# Recognition of a DUF559 domain-containing protein by a minibinder

Target, a DUF559 domain-containing protein from Alphaproteobacteria: MSRSDRAAARNVAVLRARALRRTPSLPEGLLWQVLRTRPGDLKFRFQHPFERCTVDFYCPAARMVVEVDGDSHTMGSNPQRDAARDRWLATKGLHVLRFDAADVLRDVESVLRAILLAARR

Starting binder, 88 residues: MSEEEKRRLREEYGKELEELRRDYREFIRIARESSHPFPSKPERFLEIMLGPIDSAEDPEEYAHRLEEVREHVRRRLEEAEKAKRAEQ

Here is the predicted structure of the unmutated complex.
Amino acid sequence: MSRSDRAAARNVAVLRARALRRTPSLPEGLLWQVLRTRPGDLKFRFQHPFERCTVDFYCPAARMVVEVDGDSHTMGSNPQRDAARDRWLATKGLHVLRFDAADVLRDVESVLRAILLAARR
Amino acid sequence: MSEEEKRRLREEYGKELEELRRDYREFIRIARESSHPFPSKPERFLEIMLGPIDSAEDPEEYAHRLEEVREHVRRRLEEAEKAKRAEQ
Repeated sequence: MSRSDRAAARNVAVLRARALRRTPSLPEGLLWQVLRTRPGDLKFRFQHPFERCTVDFYCPAARMVVEVDGDSHTMGSNPQRDAARDRWLATKGLHVLRFDAADVLRDVESVLRAILLAARR
Repeated sequence: MSEEEKRRLREEYGKELEELRRDYREFIRIARESSHPFPSKPERFLEIMLGPIDSAEDPEEYAHRLEEVREHVRRRLEEAEKAKRAEQ
């Protein structure tokens, strides 16, 4: 294999990894389908990066983060790490709402209503 | 994907999409007749479930998403059927 062939292969792998990181779990996709419509005239951002973490959903106007728990990333879960992450987000003035993936899969409209009620505070 | 590509995929998977809608409506019917939980806005939730499928970036993702939603609906239907039998 030439150097140019290996470079091309690495570029393909990087693009594939980026695509995989942007693919939501089914619960995240369901929630995004309703959040992307600007419900309550609120704009949500999907997979928004902060300095120390990437959050599932971010609403700047409400200073609110929404997270779906129990999706495909359970292997990396750590309750102490999650608590530290939440404390860090709180130091940035951000409110964190967490919903079980099962609740989203069961009835995404109920989750949306809870999000909108929290955003109106 | 372009809207033309999405239209072609919806035609290609037409039978699977029809089965998905049929199974979901059956799930709702059975769940409503029993104590089994179901979405507060059933028809709206059905359309929301199609969103991740239509948001696919390529045909492989489309097929994968479609099968994920189909499996989810089948599971909910099976759960509702078991719950109804357990109430008898």

The site joins two stretches of the target, Thr23 to Val34 and Val104 to Arg113. Target Leu26, Leu30, Val34, Leu105 and Val108 form a hydrophobic surface, accompanied by polar Gln33 and charged Arg106, Asp107, Glu109 and Arg113. The binder meets it with its second and third helices and the loop preceding the second.

All structures and binding outcomes described here come from computational prediction, not from experiment. Each mutant is made from, and compared with, the best design so far, called the incumbent. Residues belong to the binder unless assigned to the target.

## 1. Asparagine in place of Lys41, valine in place of Ile48

Loop residue Lys41 only grazes target Glu109, while Ile48, in the second helix, rests against target Val34, Val108 and Glu109. The double mutant is expected to be a stronger binder and becomes the incumbent.

Asn41 remains peripheral, Val48 lies against target Leu30 and Val34, and Phe45 loses contact with target Arg106. The smaller valine may fit the hydrophobic surface more comfortably, but neither mutation can be credited alone.

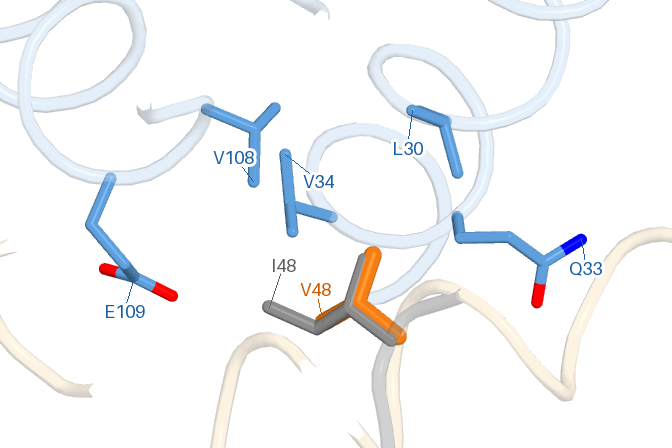
Valine (orange) in place of Ile48 (gray), with target Leu30, Gln33, Val34, Val108 and Glu109 (blue). The close-ups each come from a single predicted structure, whose polar contacts are dashed; the discussion ignores those that don't recur across predictions.

## 2. Proline in place of Phe38

Phe38 lies in the loop and makes no lasting contact with the target. The mutant is far superior by the score, and Pro38 is carried forward.

Proline does not engage the target either, although Phe45 now settles against target Leu105. Because proline restricts backbone rotation, it may act indirectly, shaping the loop that leads into the second helix.

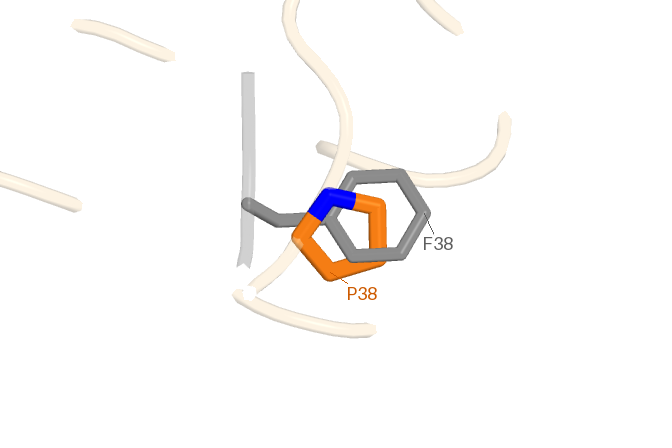
Proline in place of Phe38, with no target residue near enough to be drawn.

## 3. Arginine in place of Glu68

Glu68, in the third helix, leans on target Leu26. The mutation is predicted to be severely damaging and is discarded.

No reliable binding arrangement emerges. The longer side chain or the reversed charge may disturb how this incumbent's third helix meets the target.

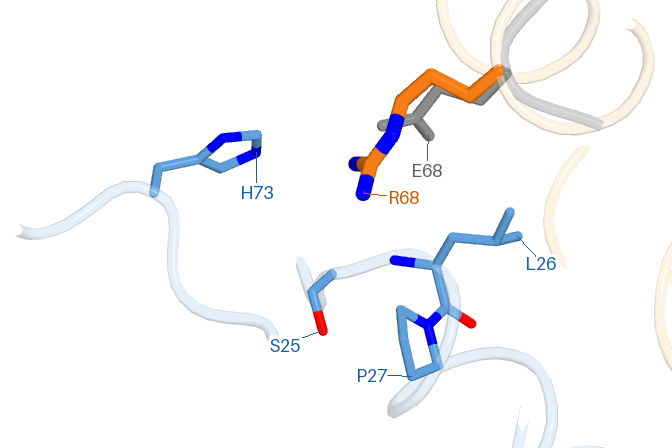
Arginine in place of Glu68, superimposed on the incumbent's pose, with target Ser25, Leu26, Pro27 and His73.

## 4. Tryptophan in place of Glu68

The same glutamate beside target Leu26 gives way to a large aromatic residue. This mutant is much less likely to bind, by the model, and the incumbent stands.

Its placement on the target is uncertain. Tryptophan is neutral, so positive charge cannot explain both results; excess bulk, or loss of the glutamate in this setting, could.

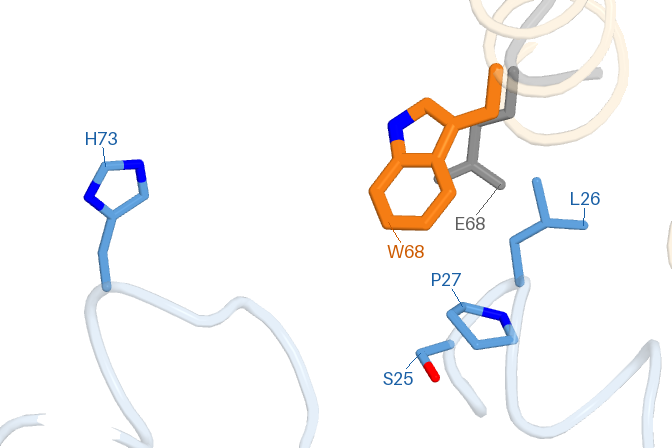
Tryptophan in place of Glu68, with target Ser25, Leu26, Pro27 and His73.

## 5. Alanine in place of Ser40, aspartate in place of Glu68

Loop residue Ser40 hydrogen-bonds to target Asp107 and Arg113, holds that aspartate through its backbone too, and touches target Glu109. Glu68 contacts target Leu26. Together the mutations are predicted to destabilize the complex greatly, and neither is kept.

The new contacts cannot be assigned with confidence. Alanine lacks serine's hydroxyl and aspartate has less reach than glutamate, so either or both could be responsible.

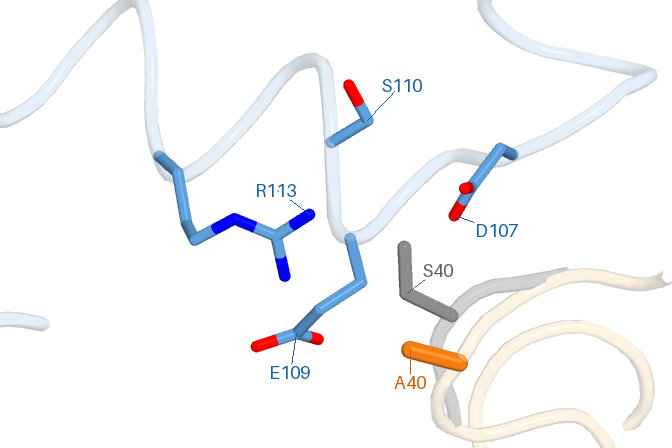
Alanine in place of Ser40, superimposed on the incumbent's pose, with target Asp107, Glu109, Ser110 and Arg113.

## 6. Glutamate in place of Arg65

From the third helix, Arg65 donates a hydrogen bond to the backbone of target Pro24. The mutant is expected to be a much weaker binder, so arginine stays.

The model finds no convincing pose. Glutamate cannot donate that bond and, perhaps more importantly, would bring negative charge toward a carbonyl oxygen and into an already glutamate-rich helix.

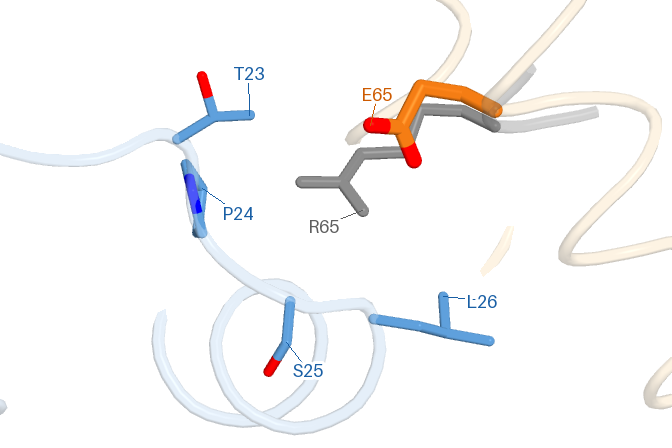
Glutamate in place of Arg65, with target Thr23, Pro24, Ser25 and Leu26.

## 7. Arginine in place of Ser40

Ser40, the hydrogen-bonding partner of target Asp107 and Arg113, now changes alone. The mutant is far inferior by the score and is set aside.

Its binding geometry is unresolved. Although arginine could in principle pair with nearby acids, the position probably calls for a small polar group, and target Arg113 may repel another positive charge.

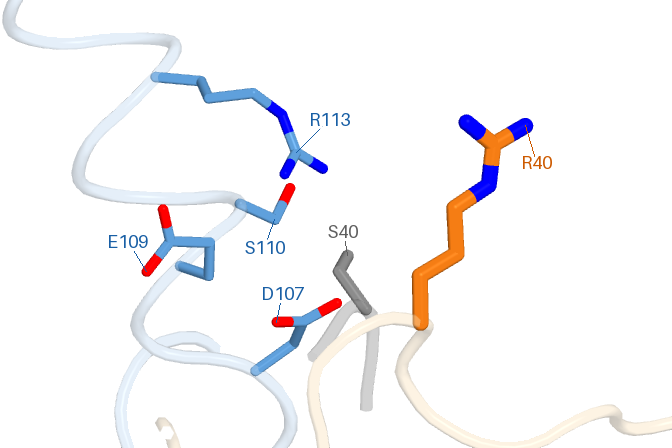
Arginine in place of Ser40, superimposed on the incumbent's pose, with target Asp107, Glu109, Ser110 and Arg113.

## 8. Alanine in place of Val48, aspartate in place of Glu61

Val48 covers target Leu30 and Val34, whereas Glu61, in the third helix, merely brushes target Thr23. The pair is predicted to be highly damaging and is dropped.

No dependable pose is available. Loss of hydrophobic packing at position 48 is a plausible cause, though a contribution from Asp61 cannot be excluded.

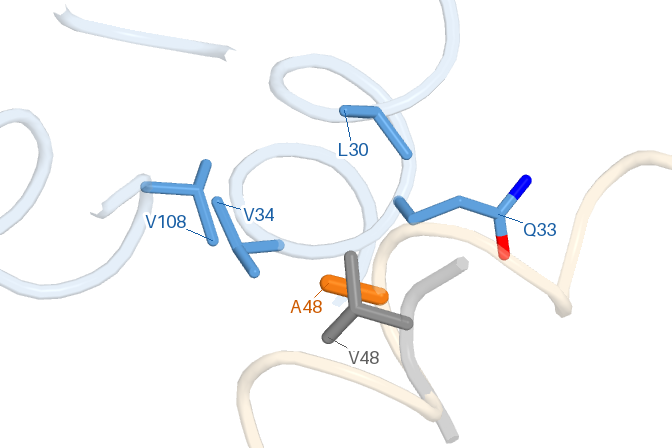
Alanine in place of Val48, superimposed on the incumbent's pose, with target Leu30, Gln33, Val34 and Val108.

## 9. Phenylalanine in place of Pro52

Pro52, in the second helix, sits against target Leu26, Gly29, Leu30 and Gln33. The mutation is predicted to be advantageous, giving a new incumbent.

Phe52 touches the same residues, and its ring probably fills the space over target Gly29, which has no side chain. Removing proline may also relax the helix. Elsewhere, Val48 reaches target Val108, His72 meets target Leu26, and Arg76 hydrogen-bonds to the backbone of target Leu105. Glu68 and Val69 give up their packing against target Leu26, and Arg65 loses its bond to target Pro24, which therefore seems dispensable in this arrangement.

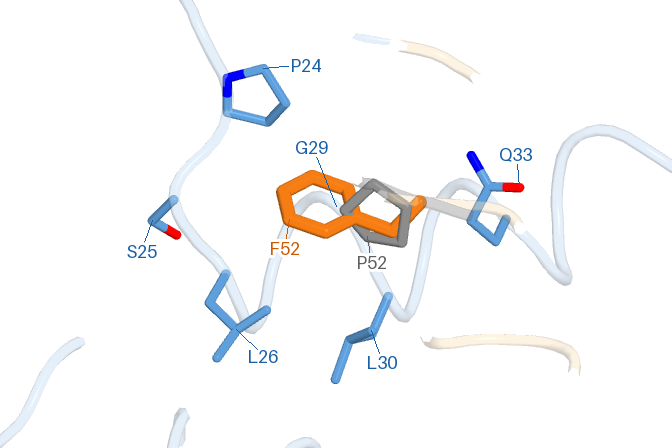
Phenylalanine in place of Pro52, with target Pro24, Ser25, Leu26, Gly29, Leu30 and Gln33.

## 10. Tyrosine in place of Phe52

A hydroxyl is added to the ring covering target Leu26, Gly29, Leu30 and Gln33. The mutant is about equal by the score, and Phe52 remains.

Tyrosine keeps the same partners, suggesting that the ring does the work and the hydroxyl adds little.

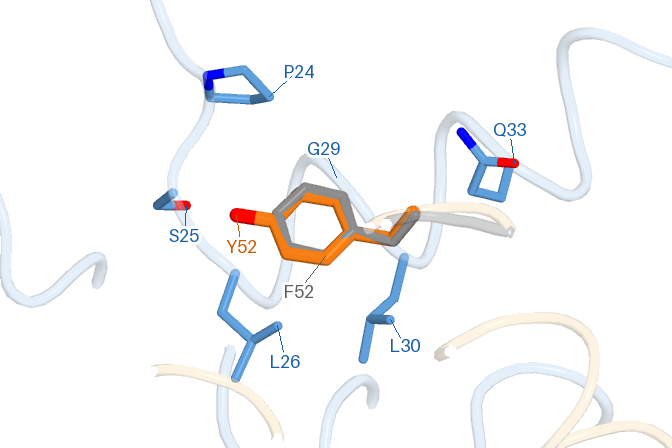
Tyrosine in place of Phe52, with target Pro24, Ser25, Leu26, Gly29, Leu30 and Gln33.

## 11. Methionine in place of Glu68

In the present incumbent, Glu68 scarcely reaches target Leu26. The mutation is predicted to be tolerated but is not adopted.

Met68 lies against target Ser25 and Leu26 without evident benefit. Its slim, flexible chain may fit where arginine and tryptophan do not, or the rearrangement around Phe52 may have made the position more permissive.

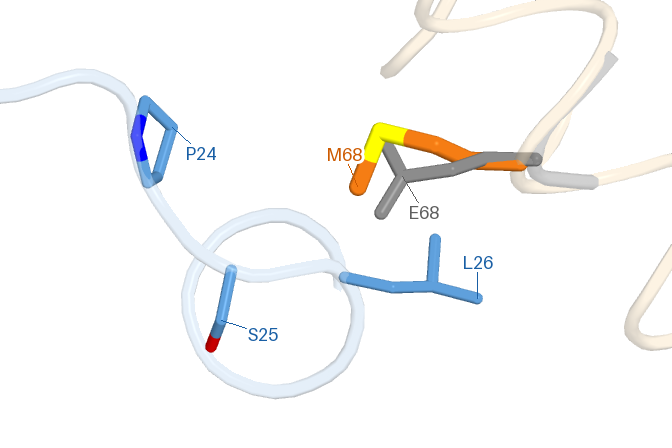
Methionine in place of Glu68, with target Pro24, Ser25 and Leu26.

## 12. Aspartate in place of Pro39, valine in place of Phe45

Loop residue Pro39 skims target Arg106 and Asp107, while Phe45, in the second helix, nestles among target Leu30, Leu105 and Val108. The mutant is less likely to bind, by the model, and is rejected.

Val45 makes no stable target contact, Asp39 sits near the like-charged target Asp107, and Arg76 loses its bond to target Leu105. Lost packing and repulsion may both contribute; their shares cannot be separated.

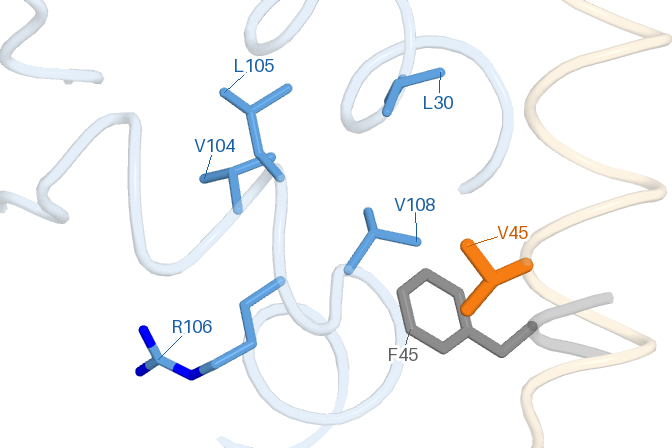
Valine in place of Phe45, with target Leu30, Val104, Leu105, Arg106 and Val108.

## 13. Histidine in place of Arg44

Arg44, in the second helix, lies along target Glu109 and forms a salt bridge with it. The mutant is expected to bind about as well, leaving the incumbent in place.

His44 hydrogen-bonds to the same glutamate. Either this compensates, or the salt bridge contributes little to begin with.

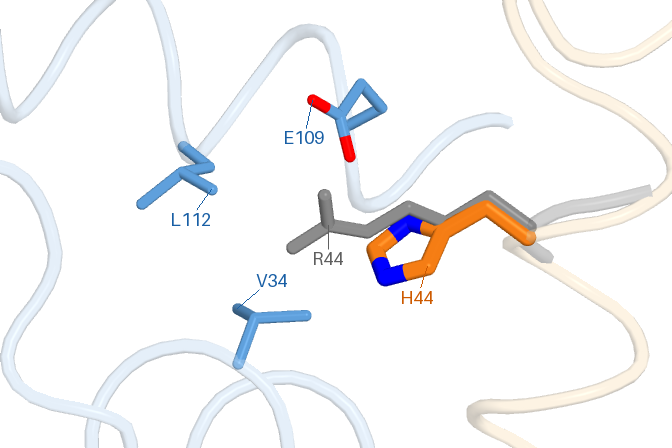
Histidine in place of Arg44, with target Val34, Glu109 and Leu112.

## 14. Phenylalanine in place of Met49

Met49, in the second helix, touches target Leu30. The mutation is predicted neither to stabilize nor to destabilize the complex, and methionine is retained.

Phe49 meets the same leucine, so either hydrophobic side chain appears sufficient.

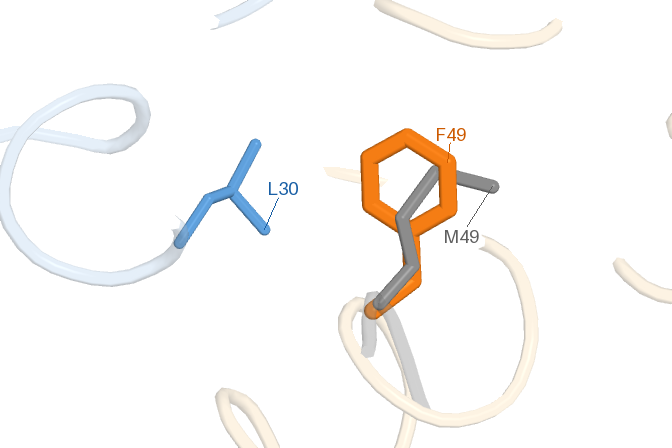
Phenylalanine in place of Met49, with target Leu30.

## 15. Glycine in place of Arg44

This mutation removes the entire side chain that pairs with target Glu109. It is predicted to be tolerated, without displacing the incumbent.

Gly44 has no persistent target contact, while Asn41 now rests against target Glu109. The salt bridge appears expendable, perhaps because water competes for the charges or because Asn41 partly compensates.

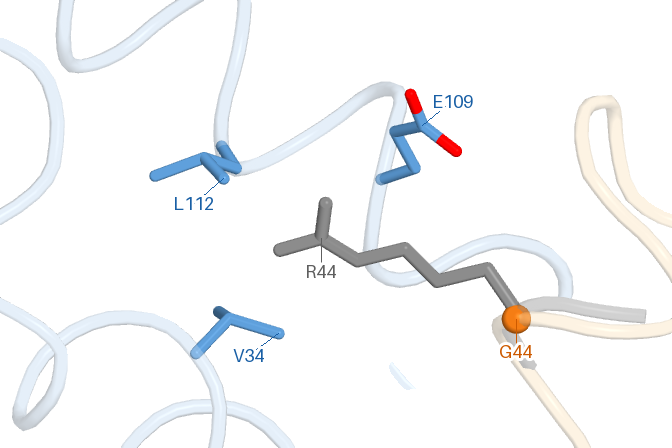
Glycine in place of Arg44, with target Val34, Glu109 and Leu112.

## 16. Histidine in place of Arg44, asparagine in place of Ser55

Arg44 pairs with target Glu109, and Ser55, farther along the second helix, hydrogen-bonds to target Gln33. The mutant is comparable by the score, and the incumbent is kept.

Each new residue hydrogen-bonds to its predecessor's partner, and both His44 and Asn41 lie against target Glu109. These polar positions seem to accept alternatives.

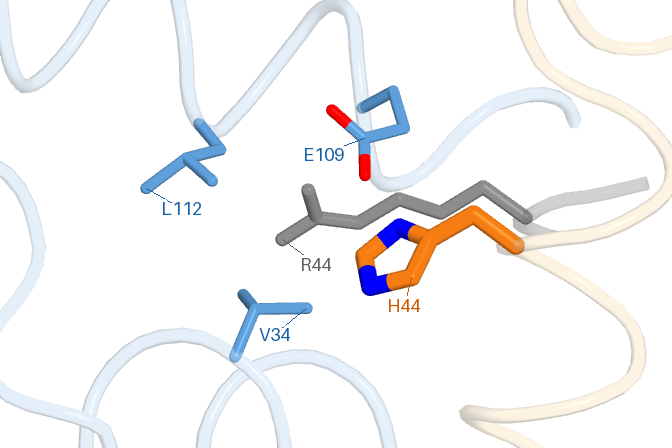
Histidine in place of Arg44 in the double mutant, with target Val34, Glu109 and Leu112.

## The final design and what the target favors

The best design is mutant 9, which carries Pro38, Asn41, Val48 and Phe52. It is far superior to the starting binder by the score, and its interface is predicted with confidence.

Final binder: MSEEEKRRLREEYGKELEELRRDYREFIRIARESSHPPPSNPERFLEVMLGFIDSAEDPEEYAHRLEEVREHVRRRLEEAEKAKRAEQ

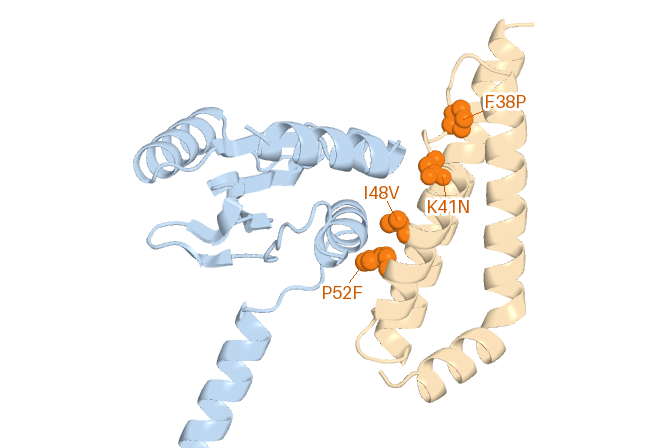
The final complex, with the target pale blue, the binder pale orange and the side chains that differ from the start as orange spheres.

The predictions favor a hydrophobic face on the second helix: phenylalanine at 45 against target Leu30, Leu105 and Val108, valine at 48 by target Val34, methionine or phenylalanine at 49, and phenylalanine or tyrosine at 52 over target Gly29. In the loop they favor proline at 38, despite its lack of target contact, and a small hydrogen-bonding serine at 40 beside target Asp107 and Arg113. His72 and Arg76 bond to the backbone of target Leu105, though neither is tested by mutation.

Position 44 appears permissive, and 55 accepts asparagine alongside His44. The predictions disfavor arginine at 40, glutamate at 65 and, at least alongside Pro52, arginine or tryptophan at 68. On the weaker evidence of double mutants, they also argue against shrinking Phe45 or Val48, removing the Ser40 hydroxyl, or placing an acid next to target Asp107.